# Designing an antibody Fv against a Pseudomonas aldolase

The target is a putative 4-hydroxy-4-methyl-2-oxoglutarate aldolase from Pseudomonas fluorescens.

Target sequence: MNHYLTPDLCDAYPELVQVLEPMFSNFGGRDSFGGEIVTIKCFEDNSLVKEQAELKGNGKVLVVDGGGSLRCALLGDMIAEKAAKNGWEGLVIYGCIRDVDVIAQTDLGVQALASHPKKTEKRGLGDLNVPVTFAGVTFHPGQYIYADNNGVIISPSPLKMPE

Starting Fv, with heavy chain (HC) and light chain (LC) each numbered sequentially: VH: QVQLVQSGAEVKKPGSSVKVSCKASGGTTSKVQGHWVRQAPGQGLEYLGYIYLGNGGANYNEKFKGRVTITADKSTSTAYMELSSLRSEDTAVYYCARDADYYPYAGMGYWGQGTMVTVSS VL: DVVMTQSPLSLPVTLGQPASISCRSSQSLSQYGDNTYLYWFQQRPGQSPRRLIYKASNRDSGVPDRFSGSGSGTDFTLKISRVEAEDVGVYYCMQGLRVLDTFGQGTKLEIK

A model of the two together, with the target as the first chain:
């Protein structure tokens, strides 16, 4: 079982892990998740989120820097369902999501700032696989992220749960 | 190091079904995809579909939609491919393949030995 | 579906000489950054396929350094610097970007 305990990882790897500021809520049906980071930088435009969710996930996690906007949702039920079907482990979104009752029953990790009922526009804007900075850390594509109900951490290399 | 061992060869009549198993050993993560590929005699490789082992999500080649089902049993570390309504054209070697651990851009780093399925009257 | 086109389909080579196989995709396989979803496989007679190259240019463990991959976008090449007798077989390129993986037709490498 891919079950992560972020306190145990922090204790085992104090020199590798960086901890995100505690500003995210767990909305997904999978409350413990982790994987290799793919980054998106966007603002009130979920075109790249949709595009990436429609590709094979290969156990990766989408880290979405939505600028912290609280004015629209970057993720809804249809994109979340596609991401799960396609093999994404989860998303960590610096921004809002919607359709939270459906997302809570989707076998996918989803952490976000809050819910918001309005969707974004899709103008094809944003940047894929660039460094992004939020919650006190900088995320690089190819690093690893782990999340549970205690919080979210990142590491330059994959971590194993201690025995 | 992951090792994939498939079930043995099968001879089937047209209109029947076959279910091929693929047992994995040595894998350290379920955050990978398990793939099924076939090869008719003297022909190239043809993709059937995959299952994401982390959550059981599956996607199938449209050519085989409605006839192919891919499943996995975590308790036995075994994936299955079932092909129904068999025809003589389905005679082929069927391979399972699995993404390599810790290589998330993985294209089928581990392969089973193949299972010959012969469909004849 | 992404169509993968290999050339040549048949490649007779003298032992010790170089060999080169081309693969073209109908869509770009490069994502922003270094992530290119192109793979090369070798299938020796009577055996299962074996991956040689992942991410267009990275050799798998245990693959001799005479094999190299290159290319980006839609155009890719597998090279063998000096062909050995054990290299006989069929070589396939594959894309792994889209939900449905697709293979090239195969290139049969033979010793003249």
């Amino acid at each position: 079982m891919n079950h992560y305990l972020t306190p145990d990882l922090c204790d085992a790897y104090p020199e590798l892990v960086q901890v995100l500021e505690p500003m995210f809520s767990n909305f997904g049906g999978r409350d413990s998740f982790g994987g290799e980071i793919v980054t998106i930088k966007c603002f009130e435009d979920n075109s790249l989120v949709k595009e990436q969710a429609e590709l094979k996930g290969n156990g990766k996690v989408l880290v979405v820097d939505g600028g912290g906007s609280l004015r629209c949702a970057l993720l809804g039920d249809m994109i979340a369902e596609k991401a799960a079907k396609n093999g994404w482990e989860g998303l960590v979104i610096y921004g809002c999501i919607r359709d939270v009752d459906v997302i809570a029953q989707t076998d996918l990790g989803v952490q976000a700032l809050a819910s918001h009922p309005k969707k974004t526009e899709k103008r094809g804007l944003g940047d894929l696989n660039v460094p992004v900075t939020f919650a006190g850390v900088t995320f690089h594509p190819g690093q690893y992220i782990y999340a549970d109900n205690n919080g979210v951490i990142i590491s330059p290399s994959p971590l194993k749960m201690p025995e | 190091q992951v090792q994939l061992v498939q079930s043995g060869a099968e001879v089937k009549k047209p209109g029947s079904s076959v279910k091929v198993s693929c047992k994995a050993s040595g894998g350290t993560t379920s955050k990978v995809q398990g793939h099924w590929v076939r090869q008719a005699p003297g022909q190239g490789l043809e993709y059937l579909g995959y299952i994401y082992l982390g959550n059981g999500g599956a996607n199938y080649n449209e050519k085989f939609k409605g006839r192919v089902t891919i499943t996995a049993d975590k308790s036995t570390s075994t994936a299955y491919m079932e092909l129904s309504s068999l025809r003589s054209e389905d005679t082929a070697v069927y391979y399972c393949a699995r993404d390599a651990d810790y290589y998330p851009y993985a294209g089928m780093g581990y392969w089973g030995q193949g299972t010959m399925v012969t469909v004849s009257s | 579906d992404v169509v993968m086109t290999q050339s040549p389909l048949s490649l007779p080579v003298t032992l010790g000489q170089p060999a080169s196989i081309s693969c073209r995709s109908s869509q770009s396989l490069s994502q922003y950054g270094d992530n290119t979803y192109l793979y090369w496989f070798q299938q020796r007679p009577g055996q299962s396929p074996r991956r040689l190259i992942y991410k267009a240019s990275n050799r798998d463990s245990g693959v001799p350094d005479r094999f190299s991959g290159s290319g980006s976008g839609t155009d890719f090449t597998l090279k063998i610097s000096r062909v050995e007798a054990e290299d006989v077989g069929v070589y396939y390129c594959m894309q792994g970007l889209r939900v449905l993986d697709t293979f090239g037709q195969g290139t049969k490498l033979e010793i003249k």

All structures and changes in binding described here are computational predictions, not laboratory measurements.

## The CDR3 loops and CDR-L1

Design 1 makes HC Y102F/LC V99I, and the modelled interface deteriorates sharply. At the start, HC Y102 in CDR-H3 rests on target P158, and LC V99 in CDR-L3 on target L55 and N86. The variant cannot be placed reliably, so it is unclear whether the missing hydroxyl or the added bulk matters. The starting Fv remains the working design.

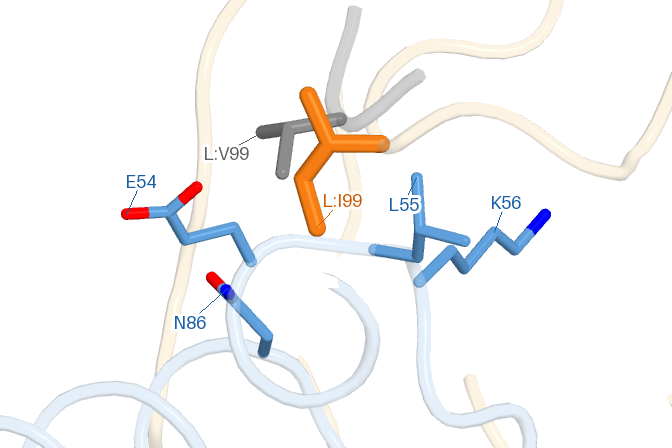
LC V99I near target E54, L55, K56 and N86, with the old side chain gray, the new one orange and target residues blue. Throughout, dashed lines are the polar contacts of just the one model drawn; only those that persist from model to model count as bonds in the text.

Design 2, HC Y105V/LC Y32F, is expected to enhance affinity. In CDR-L1, tyrosine lay against target L128 and N129, whereas phenylalanine settles among V38, L55, K60 and W88. Losing the hydroxyl plausibly suits this largely nonpolar patch. LC Q31 also meets target L55, and HC Q33 and the LC L97 backbone gain hydrogen bonds to target K56. HC 105 in CDR-H3 makes no lasting contact either way, though it may contribute indirectly. Both substitutions enter the working design.

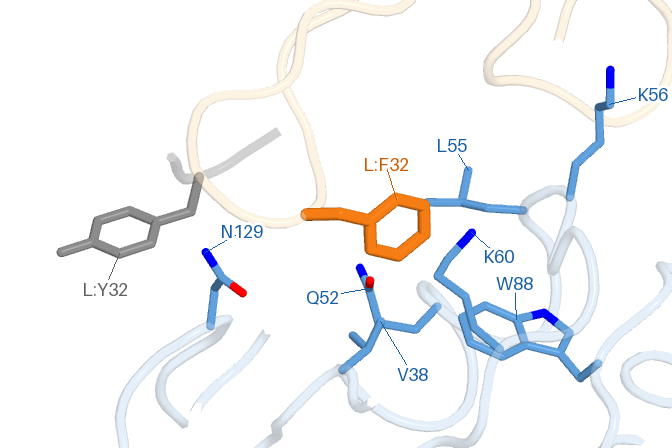
LC Y32F with target V38, L55, K60, W88 and N129, the old binder overlaid on the new pose.

## CDR-H2 and its partner loops

With HC G54S/HC Y103F, design 3 improves the modelled interface. HC S54 in CDR-H2 keeps the backbone hydrogen bond to target R30, and its hydroxyl adds bonds to target R30 and E89 that glycine cannot offer. HC Y52 gains a bond to the target G87 backbone. In CDR-H3, F103 grazes target N58 and Y144, where tyrosine had no stable partner. The serine offers the likelier explanation, but the two are tested only together, and both are kept.

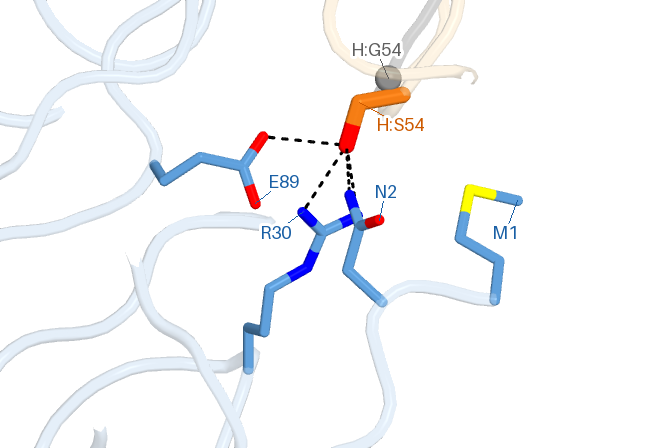
HC G54S beside target M1, N2, R30 and E89.

Design 4 alters CDR-H3 with HC P104Y/HC G107Q and is expected to reduce affinity. HC 104 has no persistent contact before or after, while HC Q107 gains a hydrogen bond to target K56. However, the bonds from the LC G96 backbone to target K56 and from HC N55 to target D107 disappear. The glutamine may disturb a lysine that is already well supplied with partners. Neither substitution is kept.

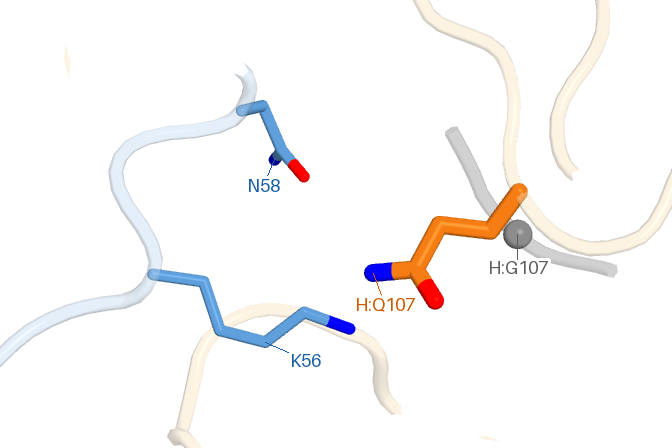
HC G107Q beside target K56 and N58.

In design 5, HC N59L/HC A106V, the modelled interface deteriorates greatly. HC N59 in CDR-H2 had hydrogen-bonded to target N86 and the K85 backbone, while HC A106 in CDR-H3 only brushed target N58. No dependable pose emerges, but leucine's side chain cannot form those bonds, making it the stronger suspect.

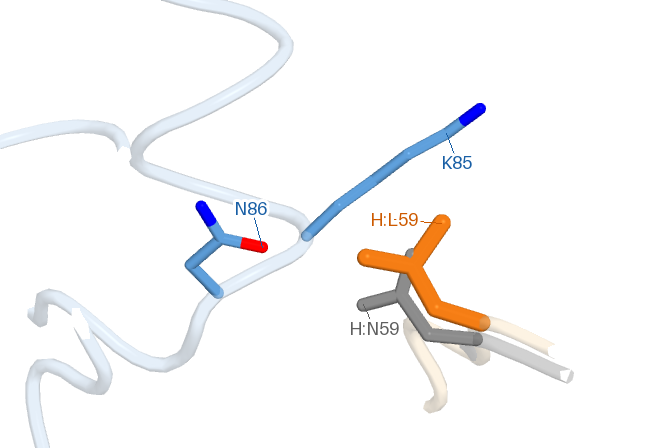
HC N59L beside target K85 and N86.

Design 6 combines HC A58T/HC P104Y and is expected to enhance affinity. Threonine in CDR-H2 skims target K85 just as alanine did, and HC 104 still has no stable partner, so the contacts do not explain the gain. Both join the working design. That HC P104Y is accommodated here points to HC G107Q as the liability in design 4.

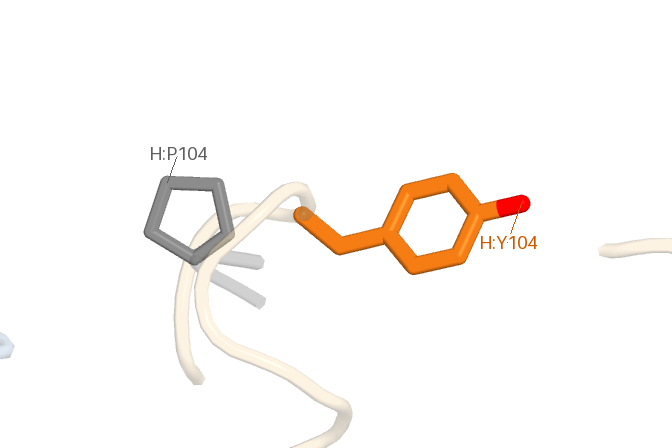
HC P104Y, the old binder overlaid on the new pose, with no target residue near enough to draw.

For design 7, HC Y50H/LC L97H, a large drop in affinity is expected. HC Y50 in CDR-H2 had bonded to the target K85 backbone. LC L97 in CDR-L3 had leaned on target L55 and shared a backbone hydrogen bond with K56. Histidine may be too short for the first role and too polar for packing on a leucine, although the variant's pose is too uncertain to tell.

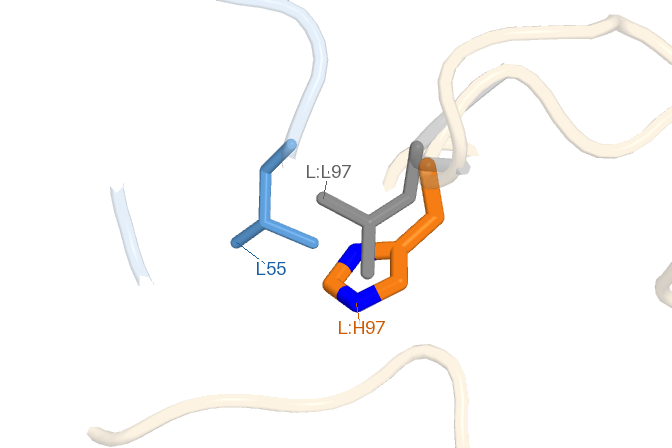
LC L97H beside target L55, the variant overlaid on the earlier pose.

## CDR-H1 and CDR-L1

Design 8 introduces HC K31N/LC F32Y, and the modelled interface deteriorates severely. HC K31 in CDR-H1 had stretched along target N2, G59 and E89, hydrogen-bonding to Y4 and the G34 backbone. Asparagine lacks its reach and charge, while LC F32Y restores the hydroxyl removed in design 2. Either could explain why no reliable pose is found.

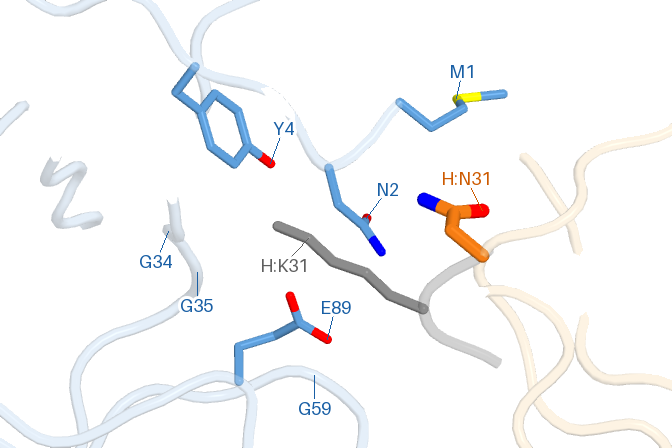
HC K31N with target N2, Y4, G34, G59 and E89, the variant overlaid on the earlier pose.

Design 9, LC Q31L/LC F32Y, is expected to reduce affinity greatly. In CDR-L1, glutamine had rested on target L55, but leucine only grazes L55 and L128. LC Y32 keeps target V38 and K60 and bonds to Q52, yet leaves L55 and W88. The bond from HC Q33 to target K56 also goes. The hydroxyl may draw the ring toward a polar partner at the expense of nonpolar packing.

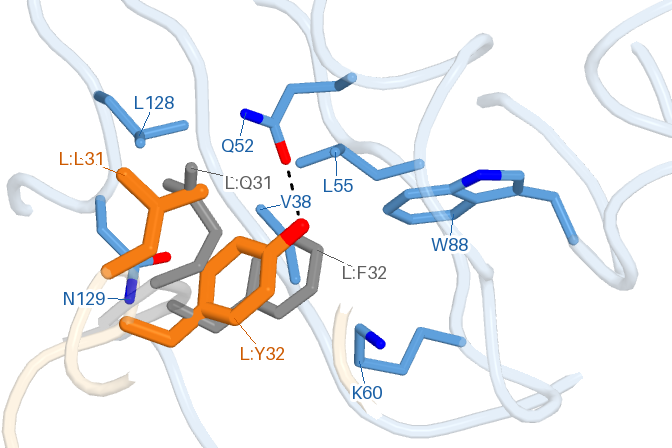
LC Q31L/LC F32Y with target V38, Q52, L55, K60, W88 and L128.

Pairing HC G107Q/LC Q31L in design 10 makes the modelled interface deteriorate markedly. HC Q107 again bonds to target K56, and LC L31 hardly reaches target L55. The pose shifts, separating HC K31 from target G59, HC S54 from target N2 and LC F32 from target V38. One new hydrogen bond apparently cannot offset these wider losses.

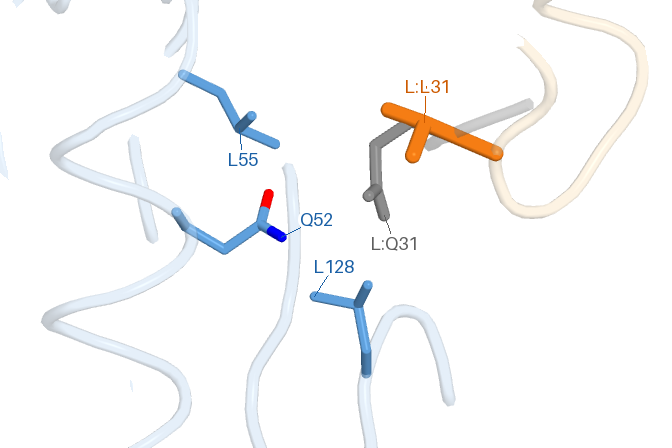
LC Q31L beside target Q52, L55 and L128.

Design 11, HC S30H/LC Y37F, leaves predicted affinity about the same. In CDR-H1, histidine gives up serine's faint contact with target M1 and N2. In CDR-L1, phenylalanine still brushes target N58 but no longer K60. HC S54 also loses its bond to target N2. These contacts appear peripheral, and the working design stays as it is.

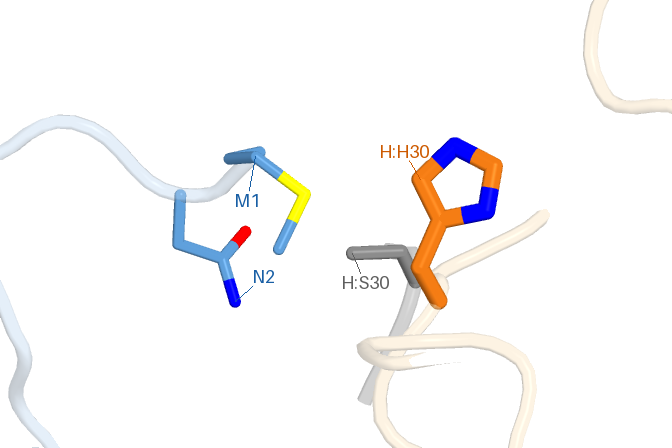
HC S30H beside target M1 and N2.

Design 12 carries HC K31N/LC Q31L and is expected to reduce affinity steeply. No trustworthy pose remains to show new contacts. The pair probably compromises both the lysine's network around target Y4 and E89 and the glutamine's fit against target L55.

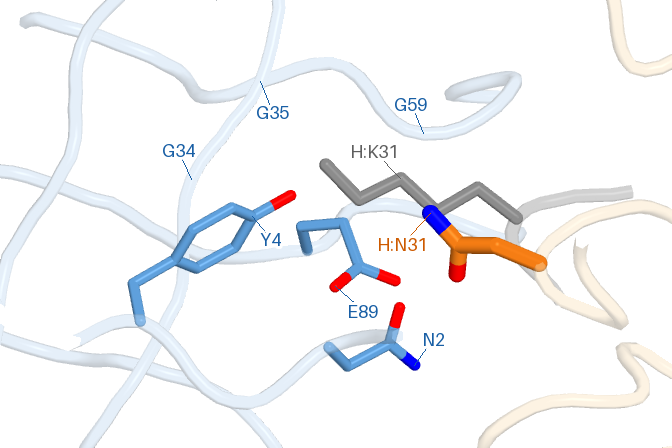
HC K31N with target N2, Y4, G34 and E89, the variant superposed on the earlier pose.

With HC K31N/HC A106T, design 13 shows a large deterioration of the modelled interface. Its placement is uncertain too. HC A106 had only skimmed target N58, and HC K31N has now fared badly with different partners, which implicates loss of the lysine without isolating it.

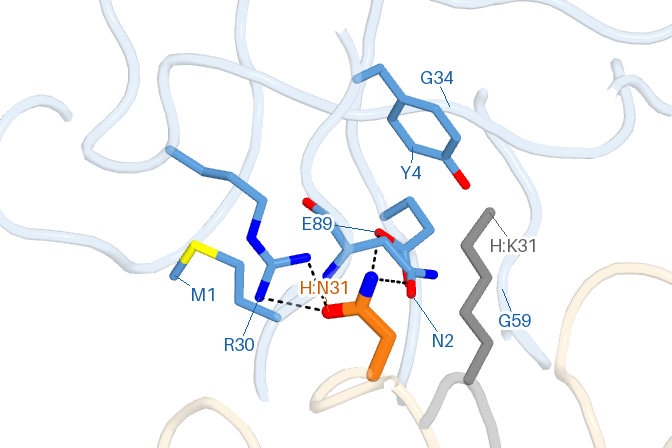
HC K31N among target N2, Y4, R30, G34, G59 and E89.

## The interface rim and neighbouring contacts

Design 14, HC T58Q/LC G33K, is expected to reduce affinity substantially. HC 58 grazes target K85 as before. In CDR-L1, glycine had lightly touched target N129, and lysine finds no lasting partner. Its neighbours suffer: LC Q31 loses target L55, and LC F32 trades target V38 and L55 for N129. Glycine may permit the loop shape that seats the ring.

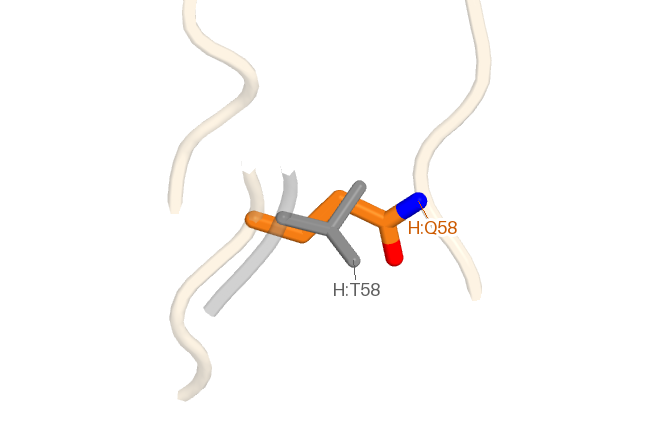
HC T58Q, with no target residue near enough to draw.

In design 15, HC F103Y/HC A106V, the modelled interface holds roughly level. HC 103 loses its slight touch on target Y144, while HC V106 sits more fully against target N58. Neither is adopted, but tolerance of valine here supports HC N59L as the problem in design 5.

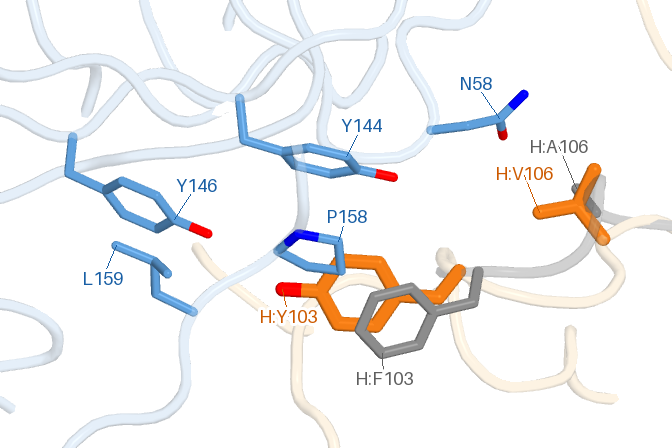
HC F103Y/HC A106V with target N58, Y144, Y146, P158 and L159.

Design 16 makes HC F103M/LC F32T, and expected affinity falls sharply. Methionine lies against target E36 and Y144, a fuller contact than phenylalanine made. However, LC T32 abandons target V38, L55, K60 and W88 and merely brushes L128 and N129. HC K31 also loses target G59, and HC N55 its bond to target D107. Threonine is probably too small and polar to replace the ring.

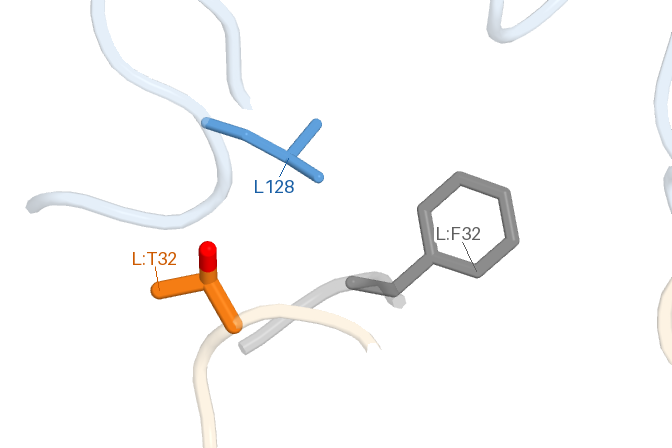
LC F32T near target L128, the old binder overlaid on the new pose.

Design 17, HC K31R/LC R98Y, makes the modelled interface deteriorate severely. HC K31 had bonded to target Y4 and G34, and LC R98 in CDR-L3 had lain against target L55, but the variant has no credible pose. Arginine keeps the lysine's charge, yet its broader tip may not fit. The tyrosine could equally be responsible.

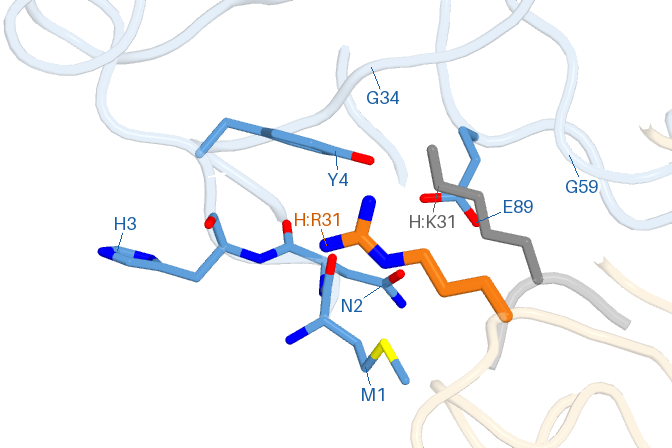
HC K31R with target N2, Y4, G34, G59 and E89, the variant overlaid on the earlier pose.

## The whole interface

Design 6 is the best overall. It carries HC G54S/A58T/Y103F/P104Y/Y105V and LC Y32F, has a confidently modelled interface, and is expected to bind far more strongly than the starting Fv.

Final sequence: VH: QVQLVQSGAEVKKPGSSVKVSCKASGGTTSKVQGHWVRQAPGQGLEYLGYIYLSNGGTNYNEKFKGRVTITADKSTSTAYMELSSLRSEDTAVYYCARDADYFYVAGMGYWGQGTMVTVSS VL: DVVMTQSPLSLPVTLGQPASISCRSSQSLSQFGDNTYLYWFQQRPGQSPRRLIYKASNRDSGVPDRFSGSGSGTDFTLKISRVEAEDVGVYYCMQGLRVLDTFGQGTKLEIK

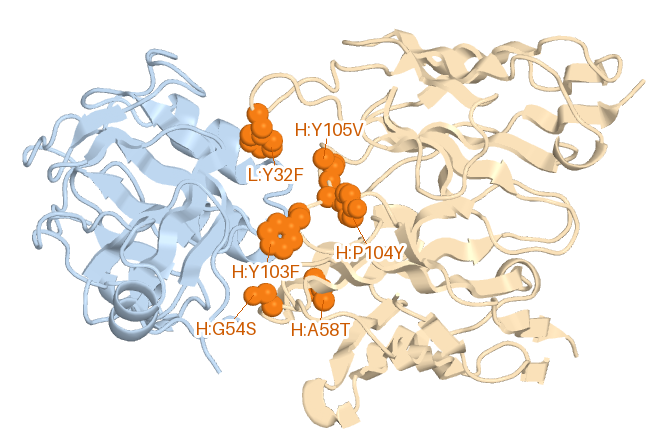
The final complex, with the target pale blue, the binder pale orange and side chains that differ from the start as orange spheres.

On the light chain, the predictions favor a nonpolar aromatic ring at LC 32, facing target V38, L55, K60 and W88 and flanked by LC Q31 and G33. They also favor keeping LC L97 and R98 against target L55. Target K56 appears well served by a salt bridge from LC D101 and hydrogen bonds from HC Q33 and the CDR-L3 backbone.

On the heavy chain, they favor a long, slender lysine at HC 31 and a small hydroxyl side chain at HC 54 for target R30 and E89. HC Y50, Y52, N55 and N59 supply polar groups that bond to the target backbone.

The substitutions to avoid, each inferred from paired changes, are those that replace HC K31, strip hydrogen-bonding groups from CDR-H2, put glutamine at HC 107, or disturb LC F32 and its neighbours. In these models, an extra contact does not make up for unsettling the established ones.